Designing a minibinder for the UPF0102 protein EDC57_2342

The target is EDC57_2342, a UPF0102 protein from Pseudomonadota. Its site combines part of a helix near the amino terminus with strands and neighbouring loops.

Target sequence: MRGGDAAGRGRMGEEAALAHLRGHGLRLIARNHRCRAGEIDLVMAEGEVVVFVEVRLRRRSDYGSALESVDARKQRRIAEAARHFLAGHPELARRPARFDVVAVEPSAGGLACRWIRDAFRC

Starting binder, 70 residues: LLSVDELERVAERSFEELAAATPDPAKYAEEWFEGFYRRLKSAGLVSEAQKAALEFNFLGALEDYEEARR

Computed backbone of the complex, before any changes:
Amino acid sequence: MRGGDAAGRGRMGEEAALAHLRGHGLRLIARNHRCRAGEIDLVMAEGEVVVFVEVRLRRRSDYGSALESVDARKQRRIAEAARHFLAGHPELARRPARFDVVAVEPSAGGLACRWIRDAFRC
Amino acid sequence: LLSVDELERVAERSFEELAAATPDPAKYAEEWFEGFYRRLKSAGLVSEAQKAALEFNFLGALEDYEEARR
Repeated sequence: MRGGDAAGRGRMGEEAALAHLRGHGLRLIARNHRCRAGEIDLVMAEGEVVVFVEVRLRRRSDYGSALESVDARKQRRIAEAARHFLAGHPELARRPARFDVVAVEPSAGGLACRWIRDAFRC
Repeated sequence: LLSVDELERVAERSFEELAAATPDPAKYAEEWFEGFYRRLKSAGLVSEAQKAALEFNFLGALEDYEEARR
């Protein structure tokens, strides 16, 4: 519940997404990578694959499936941030990479995650 | 225990009560939410597992409030 009140829900969602991905065997490489062109919420490893993760929050039940798609402008910004990240991590640049989305929403049992593998291509 | 829809509604109503009681709901949000959660838990309406969903909805209402005031 930390990190400033304006970002509180965002932090809750990111922690839920991270826990979800870790529960599926992914390892965390980096969080909140930022550059002038964009940002990446989570960078994870699934075996040899570098996975760039965008975390999406459901505002209410009526915003369902729209949370799972990322518009083209946002995709370009994420892709630029991924290229920036890889430029700083040459050991990862030769590995396969992909872009995933985790949609986080309230459920009867807490926060639920919907993990969309390979959600978009750049 | 409350359903996922009821968790949303009660969190929104609780935030509305806070916003009616103060011009600066963000200042008191954490303390208010904890008291609200404890009352619901004490009444058997929510479980500890549901706290995160309840809080997520409450903070969503706060975010909506702040957005509307910009």

Binder helix 3 lies along the site. Its F56 sits among target R9, L57, P106 and L111, while its E63 and D64 form salt bridges with target R9 and R59, respectively. From helix 1, binder V4 and E8 reach target S107 and R60.

All structures and outcomes here are computed, with none measured in a laboratory. Each variant changes the binder and is compared with its parent, the best design up to that point.

Would the V46I/A52P/E55K/L59E variant bind the target better or worse than the parent?

Prediction: Far worse. In the parent, binder A52 touches target L111, binder E55 meets target M1 and M12, and binder L59 meets target M1 and R9. Binder V46, in a loop, has no lasting contact. The variant cannot be placed reliably. Proline may disrupt helix 3, and glutamate may be a poor substitute for leucine's nonpolar surface.

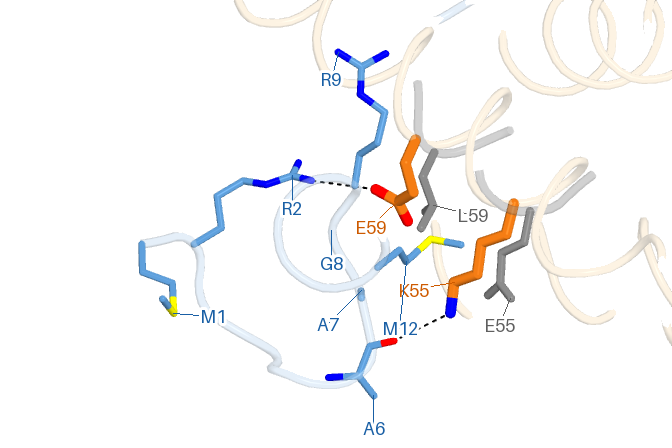
L59E and E55K near target M1, R9 and M12, with old side chains gray, new ones orange and target residues blue. Only one of the repeated predictions is pictured each time, with dashes for its possible hydrogen bonds; the text goes by what most predictions agree on, which may be fewer bonds.

Does A49H/L59Q/G60Y retain, exceed or fall short of the parent's binding?

Prediction: It falls far short. Binder A49 only grazes target G109 and G110 in the parent, as binder G60 does target R9. No dependable binding position emerges for the variant. The new rings may crowd helix 3 against the target, while glutamine makes the contact at binder position 59 more polar.

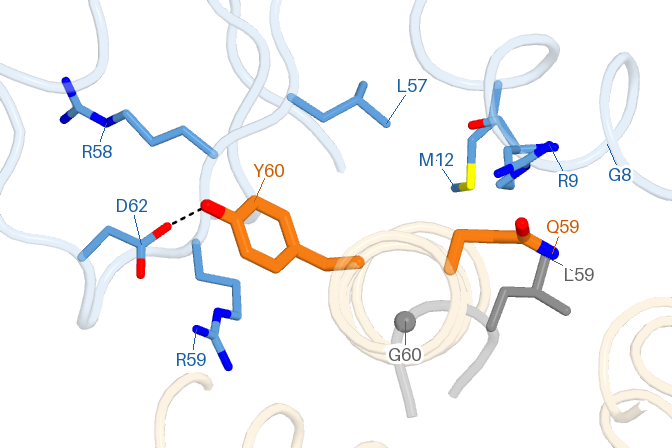
L59Q and G60Y with target R9, M12, L57 and R59.

Does the V4M/Q50M/F56L/E63D variant lose affinity for the target?

Prediction: Yes, affinity is lost. Binder L56 keeps target P106 and L111 but no longer reaches R9 and L57. The shorter binder D63 retains the salt bridge to target R9 without the packing. Binder M50 trades a hydrogen bond for packing at target A108, and binder M4 adds contacts with target R60 and A108. Looser packing around target R9 may outweigh the gains.

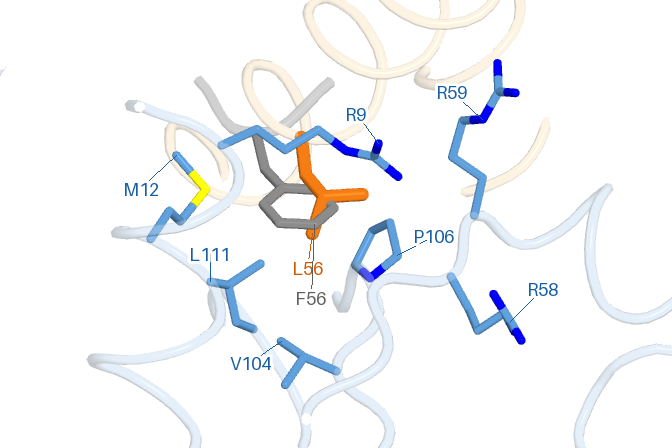
F56L among target R9, M12, P106 and L111.

Does E55Y/F56L/G60I improve or worsen binding to the target?

Prediction: It worsens it. Binder I60 reaches target L57, R58 and R59, binder Y55 keeps target M12 but loses M1, and binder L56 leaves target R9 while picking up M12, V104 and E105. The binder shifts, and its Q50 loses the hydrogen bond to target A108. New contacts can accompany a poorer overall fit.

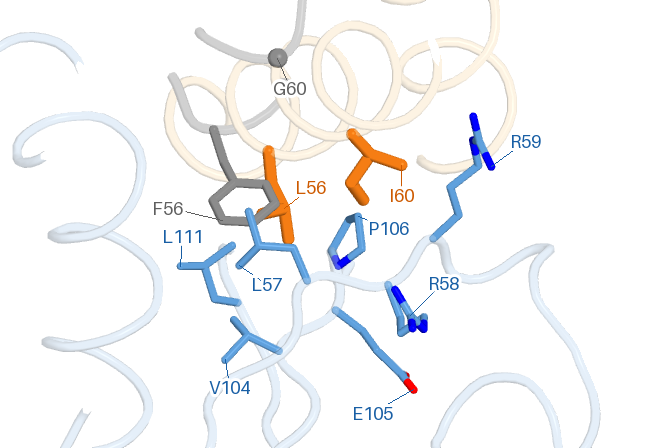
F56L and G60I beside target L57, R58, R59 and P106.

Does E55K/N57L/G60A make the binder stick better to the target?

Prediction: Yes, it improves binding. Binder L57 rests against target P106, which asparagine only brushed, and binder A60 makes firmer contact with target R9 than glycine did. Binder K55 keeps target M12, now also touched by binder F56. Leucine plausibly suits the nonpolar proline ring, and alanine may steady the helix, though their effects cannot be separated. This variant becomes the parent.

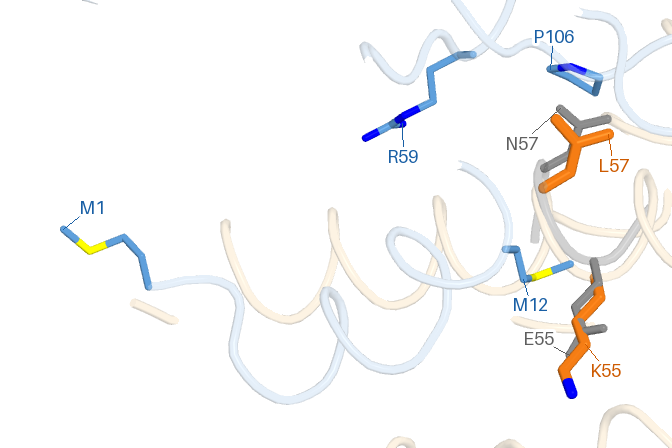
E55K and N57L with target M1, M12, R59 and P106.

Would V4L/F56L/E63N bind the target better or worse than the parent?

Prediction: Much worse. Binder N63 offers target R9 a hydrogen bond in place of a salt bridge and packing, and binder L56 loses that arginine altogether. Binder L4 keeps valine's partners, but the binder moves, giving up contacts with target G8, A108 and G110. A weaker hold on target R9 is a likely contributor.

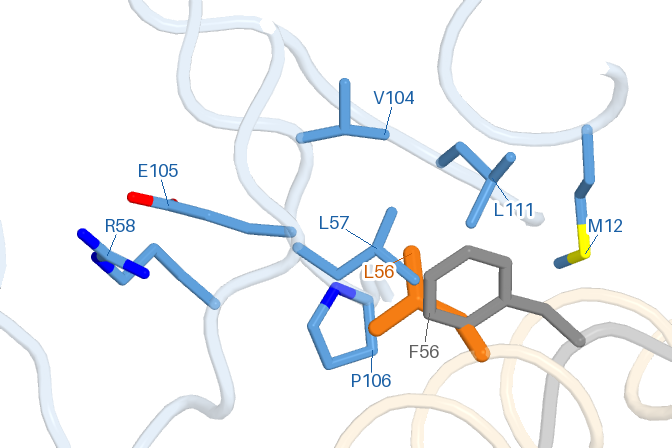
F56L near target M12, V104, P106 and L111.

Does A49Q/F56Y retain, exceed or fall short of the parent's binding?

Prediction: It exceeds it. Binder Y56 preserves most of phenylalanine's packing and adds hydrogen bonds to target R9 and the backbone of target R58 and V104. This suggests a pocket suited to a ring with a polar tip. Binder Q49 also settles against target G109, which alanine scarcely reached, and may share the credit. Both changes are carried forward.

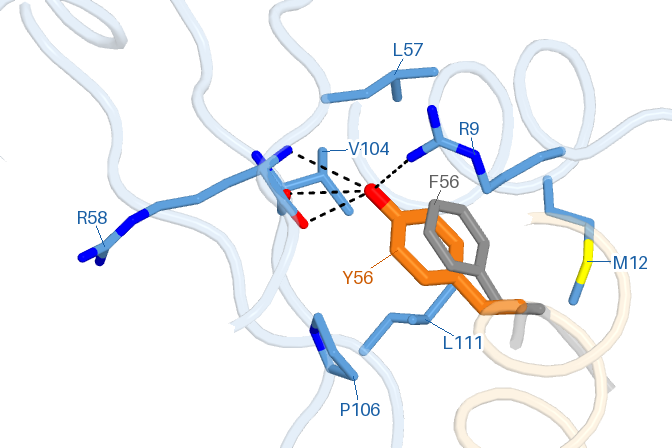
F56Y surrounded by target R9, M12, R58, V104 and P106.

Does the A60M/E63K variant lose affinity for the target?

Prediction: Yes, the loss is large. The parent's E63 pairs with target R9, so lysine would put like charges together. Methionine also adds bulk where binder A60 lightly touches target R9 and R59. Repulsion and crowding are both inferences, because the variant's placement is uncertain.

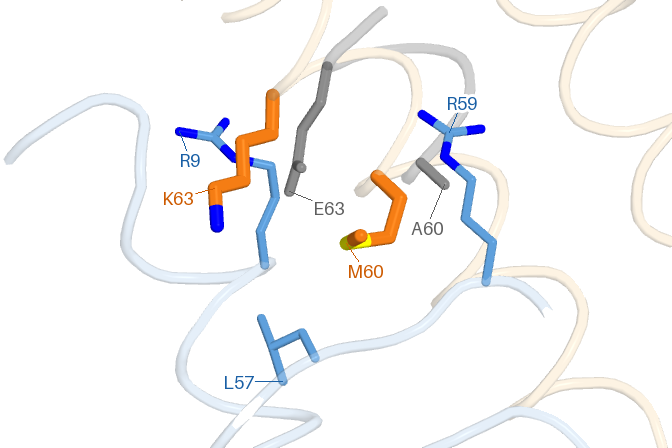
E63K and A60M near target R9, L57 and R59.

Does E8Y/E30N/A52W/E63W improve or worsen binding?

Prediction: It worsens it greatly. No reliable complex emerges. Tryptophan cannot reproduce the salt bridge from binder E63 to target R9, and may be too large where binder A52 meets target L111. The other changes are harder to read: in the parent, E8 only skims target R60, and E30 in helix 2 has no steady partner on the target.

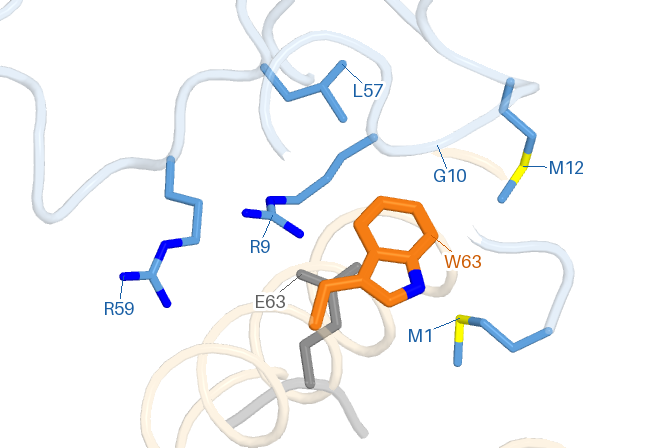
E63W with target R9, M12, L57 and R59.

Does E8D/A53Q/L59Y make the binder stick better?

Prediction: No, it makes binding far worse. The parent's A53 fits against target P106 and G110, and its L59 against target G8 and R9. Larger side chains could push helix 3 away at either point, although the variant has no trustworthy placement to confirm this. E8D shortens a side chain that hardly reached target R60.

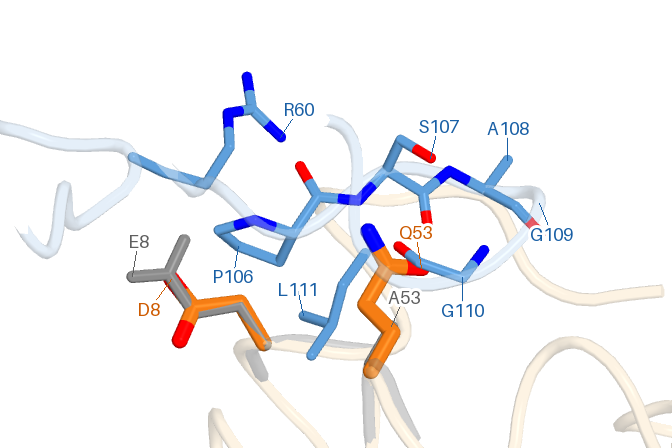
A53Q and E8D, overlaid on the parent's pose, near target R60, P106 and G110.

Would A53H/Y56S/D64Q bind the target better or worse than the parent?

Prediction: Far worse. The variant's position is unresolved, but each change has a plausible cost. Serine lacks the ring and reach of binder Y56, glutamine lacks the charge that pairs binder D64 with target R59, and histidine may crowd target P106 and G110.

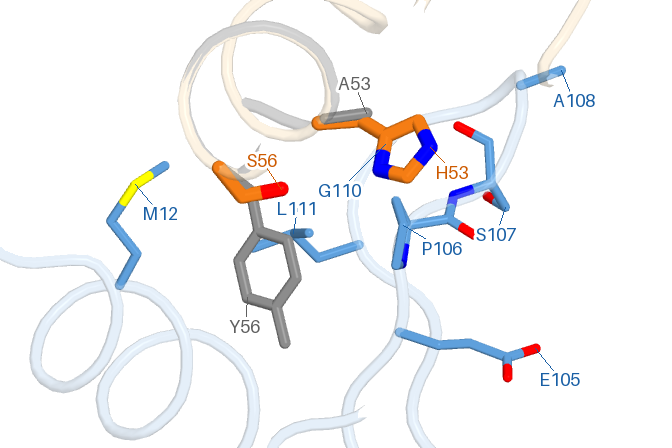
Y56S and A53H, placed in the parent's pose, with target M12, P106, G110 and L111.

Does V4L/Y56L retain, exceed or fall short of the parent's binding?

Prediction: It falls far short. Binder L56 still touches target M12, P106 and L111, but tyrosine's hydrogen bonds are gone. The binder shifts, and new salt bridges from its E12 and E66 to target R59 and R9 apparently fail to compensate. Since binder L4 keeps valine's partners, losing tyrosine seems the likelier cause.

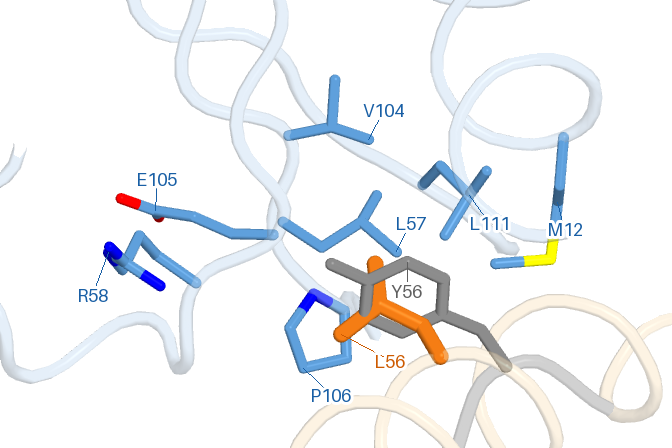
Y56L among target M12, R58, V104, P106 and L111.

Does the V4W/Q49Y/Q50N/A53I variant lose affinity for the target?

Prediction: Yes, by a wide margin. In the parent, all four positions touch the target stretch from P106 to G110. Three gain bulk, while the shorter binder N50 may miss glutamine's hydrogen bond to target A108. Crowding is a reasonable guess, but there is no credible pose to inspect.

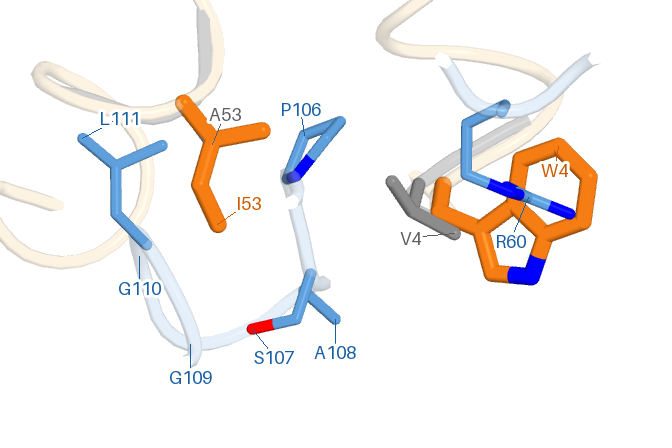
V4W and A53I, superimposed on the parent's pose, beside target R60, P106, S107 and G110.

Does V4D/Q49N improve or worsen binding to the target?

Prediction: It worsens it sharply. Binder D4 gains a hydrogen bond to the backbone of target A108 but gives up packing against target R60 and P106, and binder Q50 loses its own bond to that backbone. Binder N49 only grazes target G109 and G110. The new polar contact seems a poor exchange for those lost.

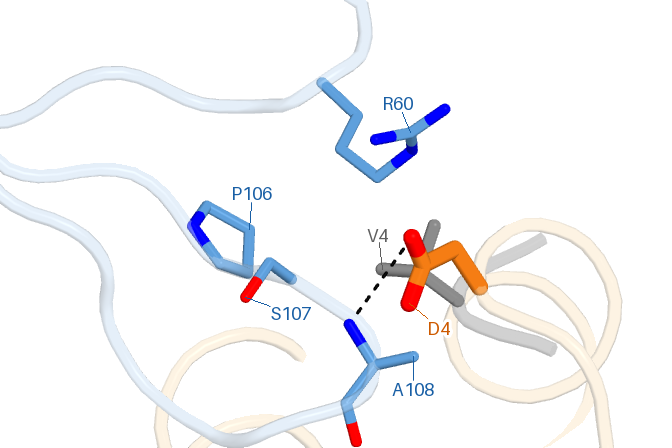
V4D with target R60, P106, S107 and A108.

Does Q50Y/A53W/K55Y/L57I make the binder stick better?

Prediction: No, binding becomes much worse. The variant finds no convincing position. Tryptophan probably cannot fit where binder A53 meets target P106 and G110. The changes at binder positions 50, 55 and 57 may also disturb their respective contacts with target A108, M12 and P106.

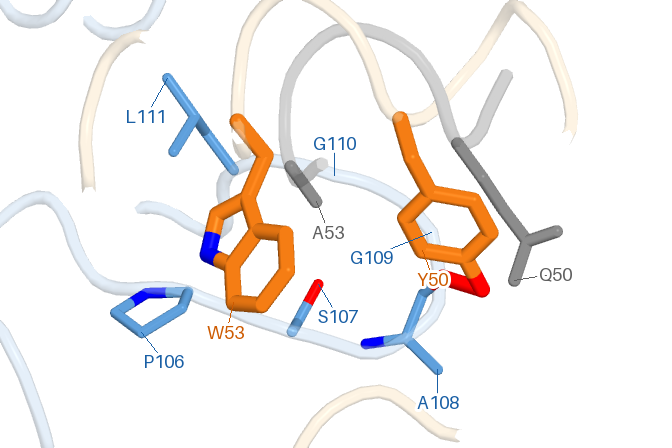
A53W and Q50Y beside target P106, A108, G109 and G110.

Would F36L/L45K/Q50M/L62Q bind the target better or worse than the parent?

Prediction: Better. Binder M50 lies against target A108 in place of glutamine's hydrogen bond. Binder Q49 gains a backbone hydrogen bond with target G110 and binder A60 meets target R59, while binder A52 leaves target L111. Binder positions 36 (helix 2), 45 (a loop) and 62 (helix 3) have no steady target contact before or after, so contacts cannot explain their part. Q50M also appeared in a losing variant and cannot take sole credit. All four changes are kept.

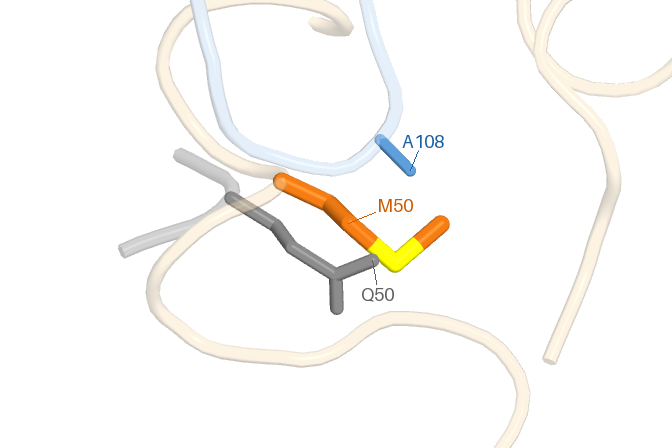
Q50M next to target A108.

This last variant is the best overall and is predicted to bind far better than the starting design. It carries F36L/L45K/A49Q/Q50M/E55K/F56Y/N57L/G60A/L62Q.

Final binder: LLSVDELERVAERSFEELAAATPDPAKYAEEWFEGLYRRLKSAGKVSEQMKAALKYLFLAAQEDYEEARR

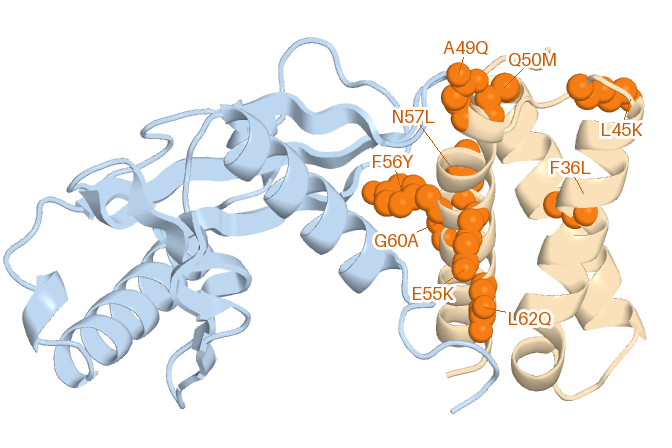
The final complex, with the target pale blue, the binder pale orange and side chains that differ from the start as orange spheres.

Because every variant combines changes, preferences at single positions remain inferences. The predictions favor a helix centred on binder Y56, whose ring packs among target R9, M12, P106 and L111 while its hydroxyl reaches the target backbone. Around it, they favor alanine at binder positions 53 and 60, leucine at 57 and 59, and the acidic E63 and D64 facing target R9 and R59. Along the target stretch from P106 to G110, they favor a compact, nonpolar binder V4 together with binder Q49 and M50.

The predictions disfavor designs that put leucine or serine at binder position 56, enlarge the alanines at 53 or 60, make position 59 more polar, or remove the negative charges facing the target's arginines.